Nanobody substitutions at the surface of an ASCH domain

An arginine, set in a short loop between a strand and a helix, marked the binding site on the target, an ASCH domain-containing protein from Actinomycetes. The structures and effects reported here came from computational prediction and may not reflect real binding.

Target sequence: MTFDSQKPPQSAVRVMHLRRPYLDLVASGAKTVEVRVTYPNRRDLAPGQLIRFQAEGAHVLTRVTRVSRYASFEEMLDHEDVAAISGVPESREELLTAIRSIYDETKESLGVITLEVHVVTSES

Starting nanobody sequence: QVQLQESGGGLVQAGGSLRLSCAASGRTSGIKLVGWFRQAPGKEREFVAAVIVKSDTSYNADSVKGRFTISRDNAKNTVSLQMNSLKPEDTAVYYCAADPNVFSDDDPWQYWGQGTQVTVSS

Co-folded model of the target and the binder:
Amino acid sequence: MTFDSQKPPQSAVRVMHLRRPYLDLVASGAKTVEVRVTYPNRRDLAPGQLIRFQAEGAHVLTRVTRVSRYASFEEMLDHEDVAAISGVPESREELLTAIRSIYDETKESLGVITLEVHVVTSES
Amino acid sequence: QVQLQESGGGLVQAGGSLRLSCAASGRTSGIKLVGWFRQAPGKEREFVAAVIVKSDTSYNADSVKGRFTISRDNAKNTVSLQMNSLKPEDTAVYYCAADPNVFSDDDPWQYWGQGTQVTVSS
């Protein structure tokens, strides 16, 4: 029996894009938590997933160590460390304001997913 | 909702210096990143430098490290790119860009200036 290919096997490496400064913060370990809206193709993210973050002219390979899901950005910020998300000194209110300037209630209603990631260094 | 205007481009001899400026206006309160990209004829646009607004921390592409310095004047709502030790390969249209987005599914950055030409003659 052949199953529908609409939900293909999860690839060994997923690509996600970051702005270059945030990619550099991931690479240094200053940013350890990435926040995304839970679009359908993100519902199967799980610990152990390899993610290659890419930016203009750079990339960093990571492994997901934790996945958490929230109903809203406010709920997410009640449970996540702002410094781990932003990689720089920033208040909860400043981060929430910035996020909501980008995403309306419709996007937020899809849900919020956080990925705690660890840089995977090449053998050395 | 954010408008960016570059200035300071022009013609300069190799080894010389130029300073680009970018003035931002409009609803700038949500902007988290401001920076510079460039595009040479026949090439893809490339990242040059950026600053995270809150921390004033700068990031440079490897190709310009040590030669270009990005800085921000919060009081004037401007960002500048000091370009020293210019080489012919730095010839490009330089674009100011700004972005509120901490999630990177949108490519390119959200706001762009119209660009300013920098030409470095040998």
């Amino acid at each position: 029996m052949t199953f529908d290919s609409q939900k293909p096997p999860q690839s060994a490496v997923r690509v996600m894009h970051l702005r270059r400064p945030y990619l550099d913060l991931v690479a240094s370990g200053a940013k350890t938590v990435e926040v995304r809206v839970t679009y359908p193709n993100r519902r199967d993210l799980a610990p152990g997933q390899l993610i290659r973050f890419q930016a203009e002219g750079a990339h960093v390979l990571t492994r997901v160590t934790r996945v958490s899901r929230y109903a809203s950005f406010e709920e997410m910020l009640d449970h996540e460390d702002v410094a781990a998300i932003s990689g720089v000194p920033e208040s909860r209110e400043e981060l929430l304001t910035a996020i909501r300037s980008i995403y309306d209630e419709t996007k937020e209603s899809l849900g919020v997913i956080t990925l705690e990631v660890h840089v995977v260094t090449s053998e050395s | 909702q954010v408008q960016l205007q570059e200035s300071g481009g022009g013609l300069v001899q190799a080894g010389g210096s130029l300073r680009l400026s970018c003035a931002a206006s409009g609803r700038t309160s949500g902007i988290k990143l401001v920076g510079w990209f460039r595009q040479a004829p026949g090439k893809e646009r490339e990242f040059v430098a950026a600053v995270i607004v809150k921390s004033d921390t700068s990031y440079n592409a490897d190709s310009v490290k040590g030669r270009f310095t990005i800085s921000r004047d919060n009081a004037k709502n401007t960002v500048s790119l000091q370009m020293n030790s210019l080489k012919p390969e730095d010839t490009a249209v330089y674009y100011c860009a700004a972005d509120p987005n901490v999630f990177s599914d949108d490519d390119p950055w959200q706001y762009w200036g119209q660009g300013t030409q920098v030409t470095v003659s040998s």

Residues were numbered sequentially along each chain, without an antibody numbering scheme. At the start, that arginine, target R19, formed a salt bridge with binder D99 and lay against binder L33 and W109. Each design was made from the best one so far, called the parent.

The first design combined P100S and S104D in CDR3, where the proline rested on target I102 and the serine on target L18. The predicted outcome was a loss of binding. No reliable pose emerged, leaving the cause open.

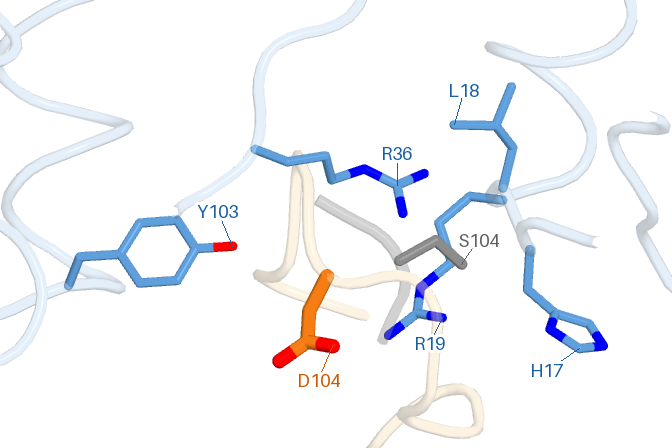
S104D near target L18, R19 and R36, with the old side chain gray, the new one orange and target residues blue. Only one of the repeated predictions is pictured each time, with dashes for its possible hydrogen bonds; some don't hold up in repeat predictions, and the text doesn't count them.

S104D was next paired with K32Q in CDR1, where the lysine formed a salt bridge with target E90 and touched target A98. This variant was expected to bind more weakly than the parent. Its placement was uncertain, and neither substitution could be singled out.

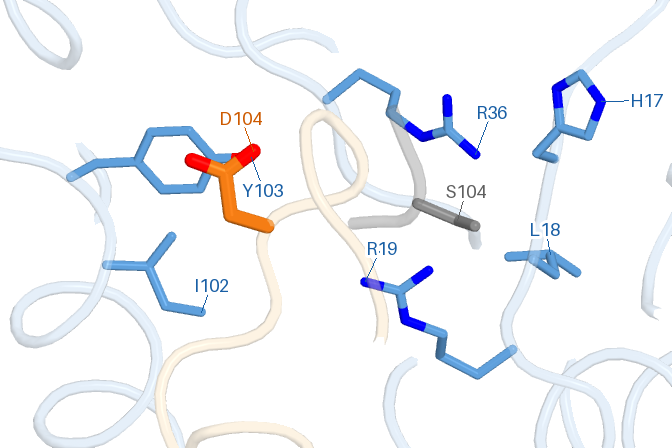
S104D near target L18, R19 and R36, with the variant laid onto the parent's pose.

Another design joined Y59R in CDR2 with P100T and D106S in CDR3. The tyrosine lay on target P21 and D24, the proline met target I102, and the aspartate had no stable partner. Incorporating the three was predicted to reduce affinity. Removing two packing rings may have mattered, but there was no dependable pose to inspect.

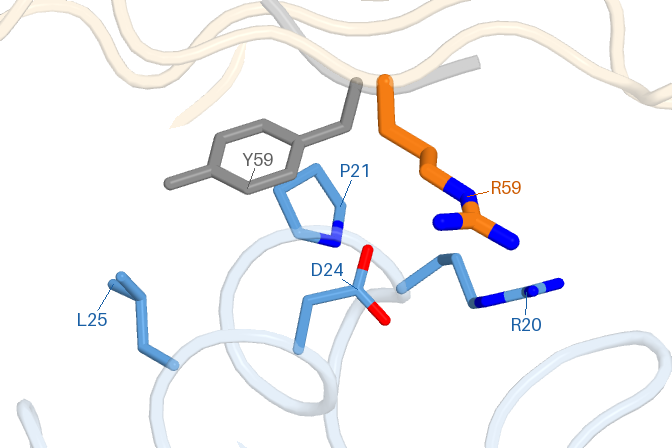
Y59R near target R20, P21 and D24.

K54R, V102M and S104D followed. The CDR2 lysine touched target P89 and paired with target E94, while the CDR3 valine only grazed target Y22, E34, I99 and I102. Modelled binding trailed that of the parent. Again the complex was too uncertain to explain the result.

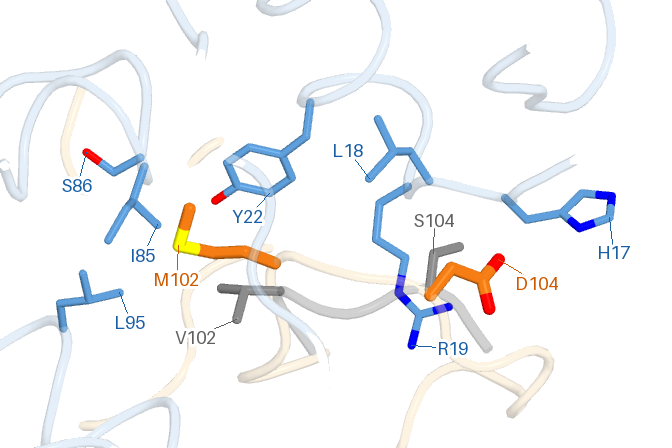
S104D and V102M near target L18, R19, Y22 and I85.

V102M was then combined with S55G, which removed a CDR2 serine resting on target V88. The computed interface was likely better than the parent's, and both substitutions were carried forward. The methionine packed against target Y22, I85 and S86, and the glycine made no lasting contact. Binder K32 and I52 also reached target Y22, while binder Y59 left target P21 and D24. The longer, flexible methionine plausibly filled hydrophobic space that valine could not, although its effect was not isolated.

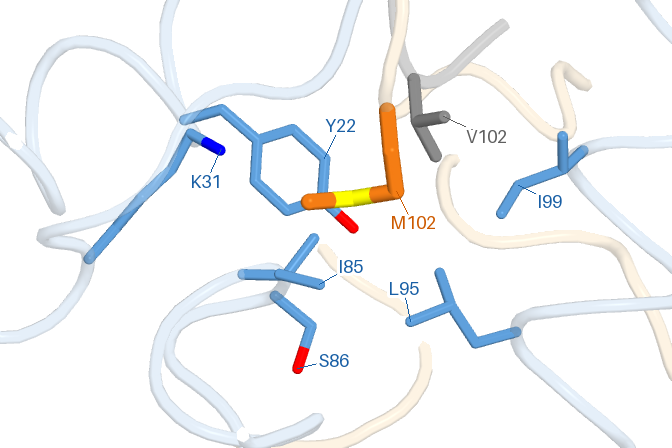
V102M near target Y22, I85 and S86.

The next design carried G30P and S104Y. The CDR1 glycine skimmed target E94, T97 and A98, and the serine now touched target L18 and R19, with a backbone hydrogen bond to target R36. The predicted outcome was no real change in binding, so the parent was kept. The proline met target T97 and S101, and the tyrosine covered target H17, L18 and R19. These gains may have been offset by loss of the R36 bond and of some packing by binder K32 and I52.

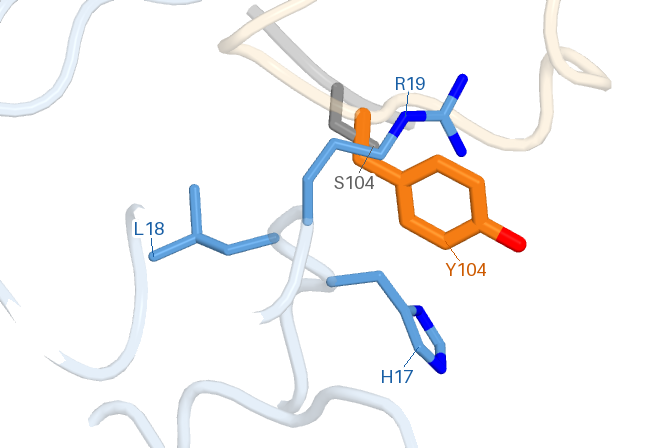
S104Y near target H17, L18 and R19.

S29L, S58T and P100S altered all three CDRs. Binder S29 lightly brushed target E94 and T97, binder S58 did the same at target D24, and the proline sat on target A98, S101 and I102. This variant was expected to bind more tightly and became the parent. The leucine lay along target E93, E94 and T97, the threonine had no stable partner, and binder S100 kept the A98 contact while hydrogen bonding to target S101. Greater coverage of this helix probably helped, though binder S104 lost its hold on target L18 and R36.

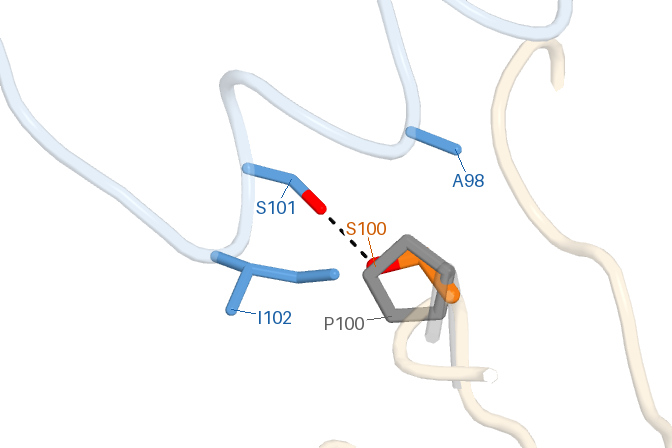
P100S near target A98, S101 and I102.

S100T and S104G then replaced the serine bonded to target S101 and the serine that now only skirted target H17, L18 and R19. Incorporating them was predicted to reduce affinity. The threonine preserved the hydrogen bond and the glycine remained peripheral, so the contacts did not explain the loss.

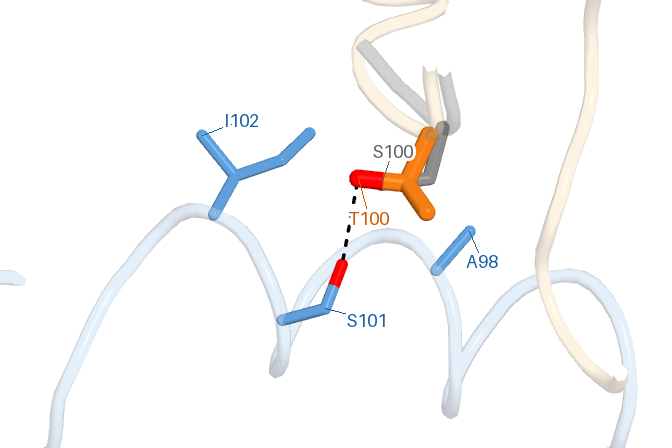
S100T near target A98, S101 and I102.

T57N and D106R changed a CDR2 threonine lying on target P21 and a CDR3 aspartate without a regular partner. Modelled binding surpassed that of the parent, and both were retained. The asparagine only grazed target L25 and V88, but the arginine packed on target H17, and neighboring binder D105 gained a hydrogen bond to that histidine. The benefit may therefore have arisen in CDR3, where a long side chain could reach the target strand.

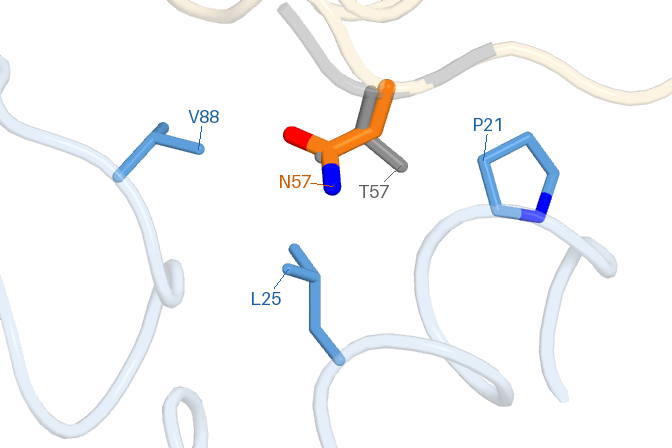
T57N near target P21, L25 and V88.

Y59Q, S100M and F103D were introduced together. The tyrosine rested on target R20, the serine engaged target A98 and S101, and the CDR3 phenylalanine lay against target E34, I102 and Y103, with a backbone hydrogen bond to target R36. The computed interface was likely far worse than the parent's. The glutamine and methionine found no stable partners, and binder D105 lost target H17, A55 and E56. The new aspartate formed a salt bridge with target R36, but one ion pair apparently could not replace the lost aromatic packing and hydrogen bonds.

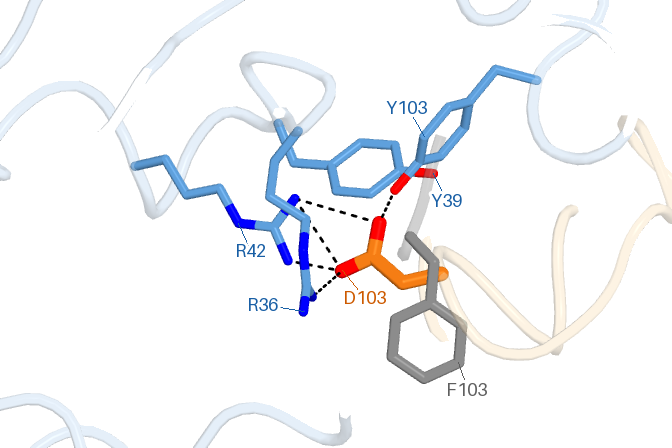
F103D near target R36, R42 and Y103, with the parent laid onto the variant's pose.

L33W and N101Y enlarged two interface residues. The CDR1 leucine sat against target R19, P21 and Y22, and the CDR3 asparagine touched target I102 and made a backbone hydrogen bond with target R19. The predicted outcome was a large loss of binding. No trustworthy pose was found, perhaps because one or both rings were too bulky for closely packed positions.

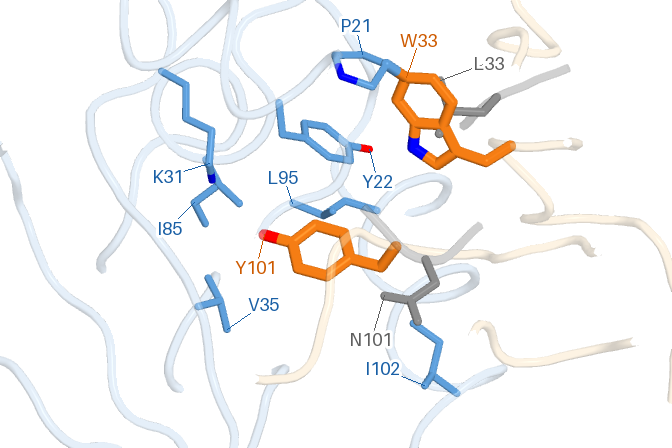
N101Y and L33W near target P21, Y22 and I102.

K54R and S104D returned alongside D107A. The lysine touched target E90 and formed a salt bridge with target E94, while binder S104 and D107 each made a backbone hydrogen bond with target R19. This variant was expected to bind more tightly, and it replaced the parent. All those contacts persisted. Binder D105 added a backbone bond with target R19 and binder F103 packed on target R36, although binder S100 lost its hydrogen bond. Moving a negative charge along CDR3 may have seated the loop better. S104D had appeared in three designs predicted to be weaker, so its effect seemed to depend on the accompanying residues.

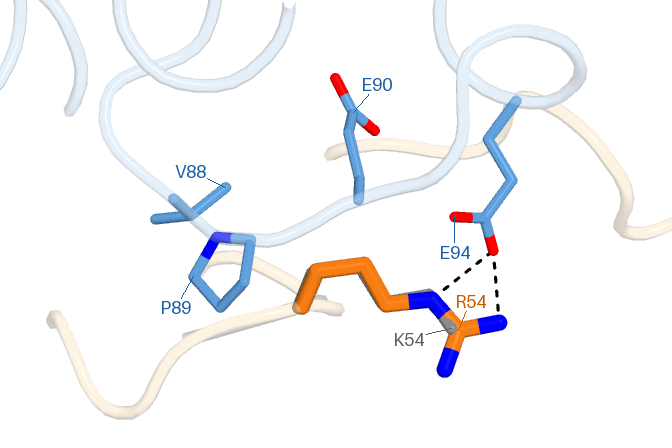
K54R near target P89, E90 and E94.

L29S and R106D restored two starting residues, removing the leucine on target E93, E94 and T97 and the arginine on target H17. Incorporating them was predicted to reduce affinity. Both shorter side chains made only glancing contact, and several contacts shifted elsewhere. This suggested that reach mattered at one or both positions.

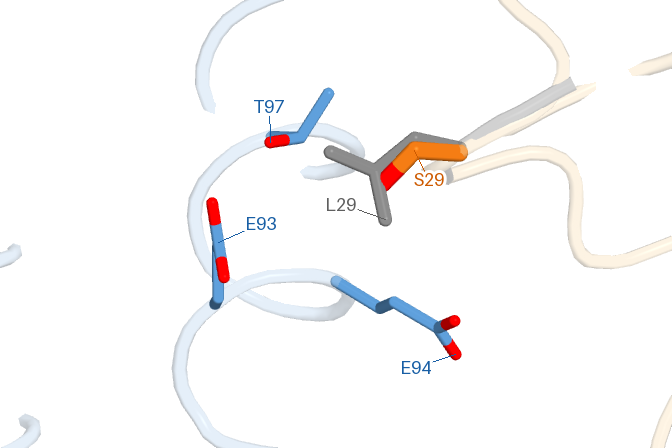
L29S near target E93, E94 and T97.

The following design combined K32R, R54G and A107G. Binder K32 and R54 formed salt bridges with target E90 and E94, respectively, and the alanine made a backbone bond with target R19. Modelled binding trailed far behind that of the parent. Binder R32 kept its salt bridge, though it no longer packed on target Y22, and G107 kept the backbone bond. Binder G54 merely brushed target V88 and P89, making loss of the E94 salt bridge and its associated packing the likeliest cause.

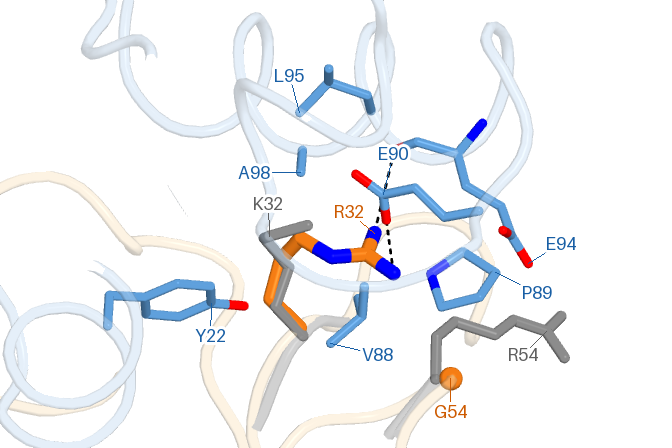
K32R and R54G near target Y22, E90 and E94.

G30R, R54K and W109G replaced the glycine skimming the target helix near T97, the arginine paired with target E94, and a CDR3 tryptophan that now only grazed target R19. The computed interface was likely far worse than the parent's, and no reliable pose was obtained. Earlier parents had accommodated lysine at 54, so crowding at 30 or loss of the tryptophan's support for the loop seemed more plausible.

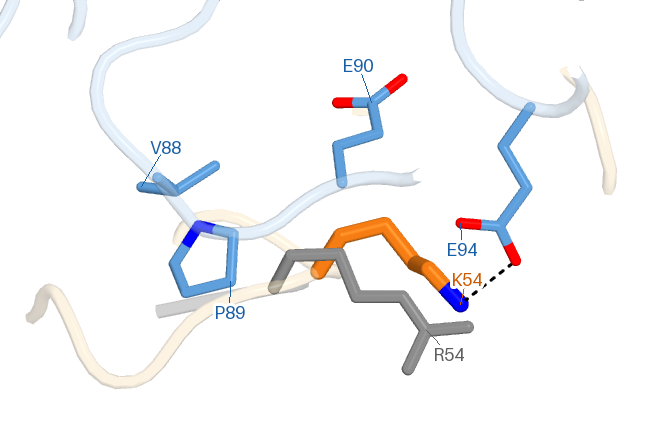
R54K near target P89, E90 and E94.

K32Q and R106T exchanged the lysine engaging target Y22, E90 and A98 and the arginine on target H17. The predicted outcome was no real change in binding, and the parent was kept. The glutamine hydrogen bonded to target Y22 and E90, while the threonine only skimmed target R19. Binder R54 gained a salt bridge with target E90, which may have compensated. Neither replaced positive charge appeared essential in this setting.

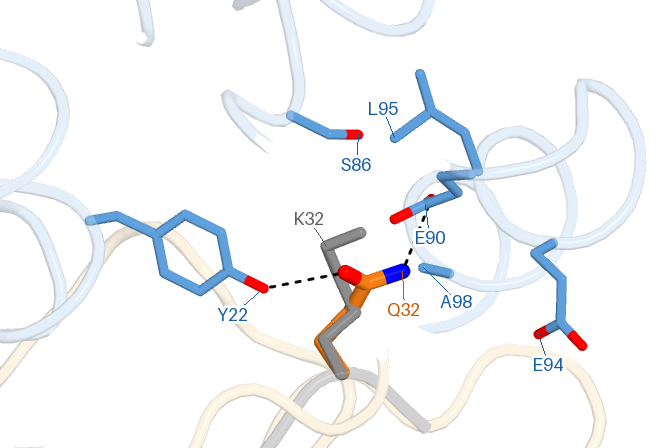
K32Q near target Y22, E90 and A98.

The best design overall carried S29L, K54R, S55G, T57N, S58T, P100S, V102M, S104D, D106R and D107A. It was predicted to bind far better than the starting nanobody, with a confidently modelled interface.

Final nanobody sequence: QVQLQESGGGLVQAGGSLRLSCAASGRTLGIKLVGWFRQAPGKEREFVAAVIVRGDNTYNADSVKGRFTISRDNAKNTVSLQMNSLKPEDTAVYYCAADSNMFDDRAPWQYWGQGTQVTVSS

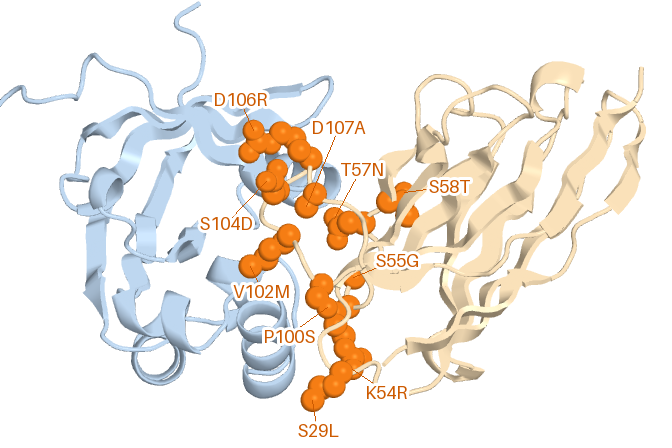
The final complex, with the target pale blue, the binder pale orange and side chains that differ from the start as orange spheres.

The predictions favored a CDR3 that surrounded target R19, with a salt bridge from binder D99 and backbone hydrogen bonds involving positions 101, 102, 104, 105, 107 and 108. Binder D105 extended this network to target H17 and E56. Aliphatic side chains suited the patch around target Y22, as supplied by binder L33, I52 and M102, and aromatic rings suited binder positions 59 and 103, against target R20 and against target I102 and Y103. On the acidic side, the predictions favored a basic residue at binder 54 for target E94, a long hydrogen-bond donor at 32 for target E90, and leucine at 29 along the helix, with a small serine at 100. They disfavored combinations that put bulky rings at 33 and 101, removed the rings at 59 and 103, or placed glycine at 54 or 109. Because every design changed several residues at once, these preferences remained inferences.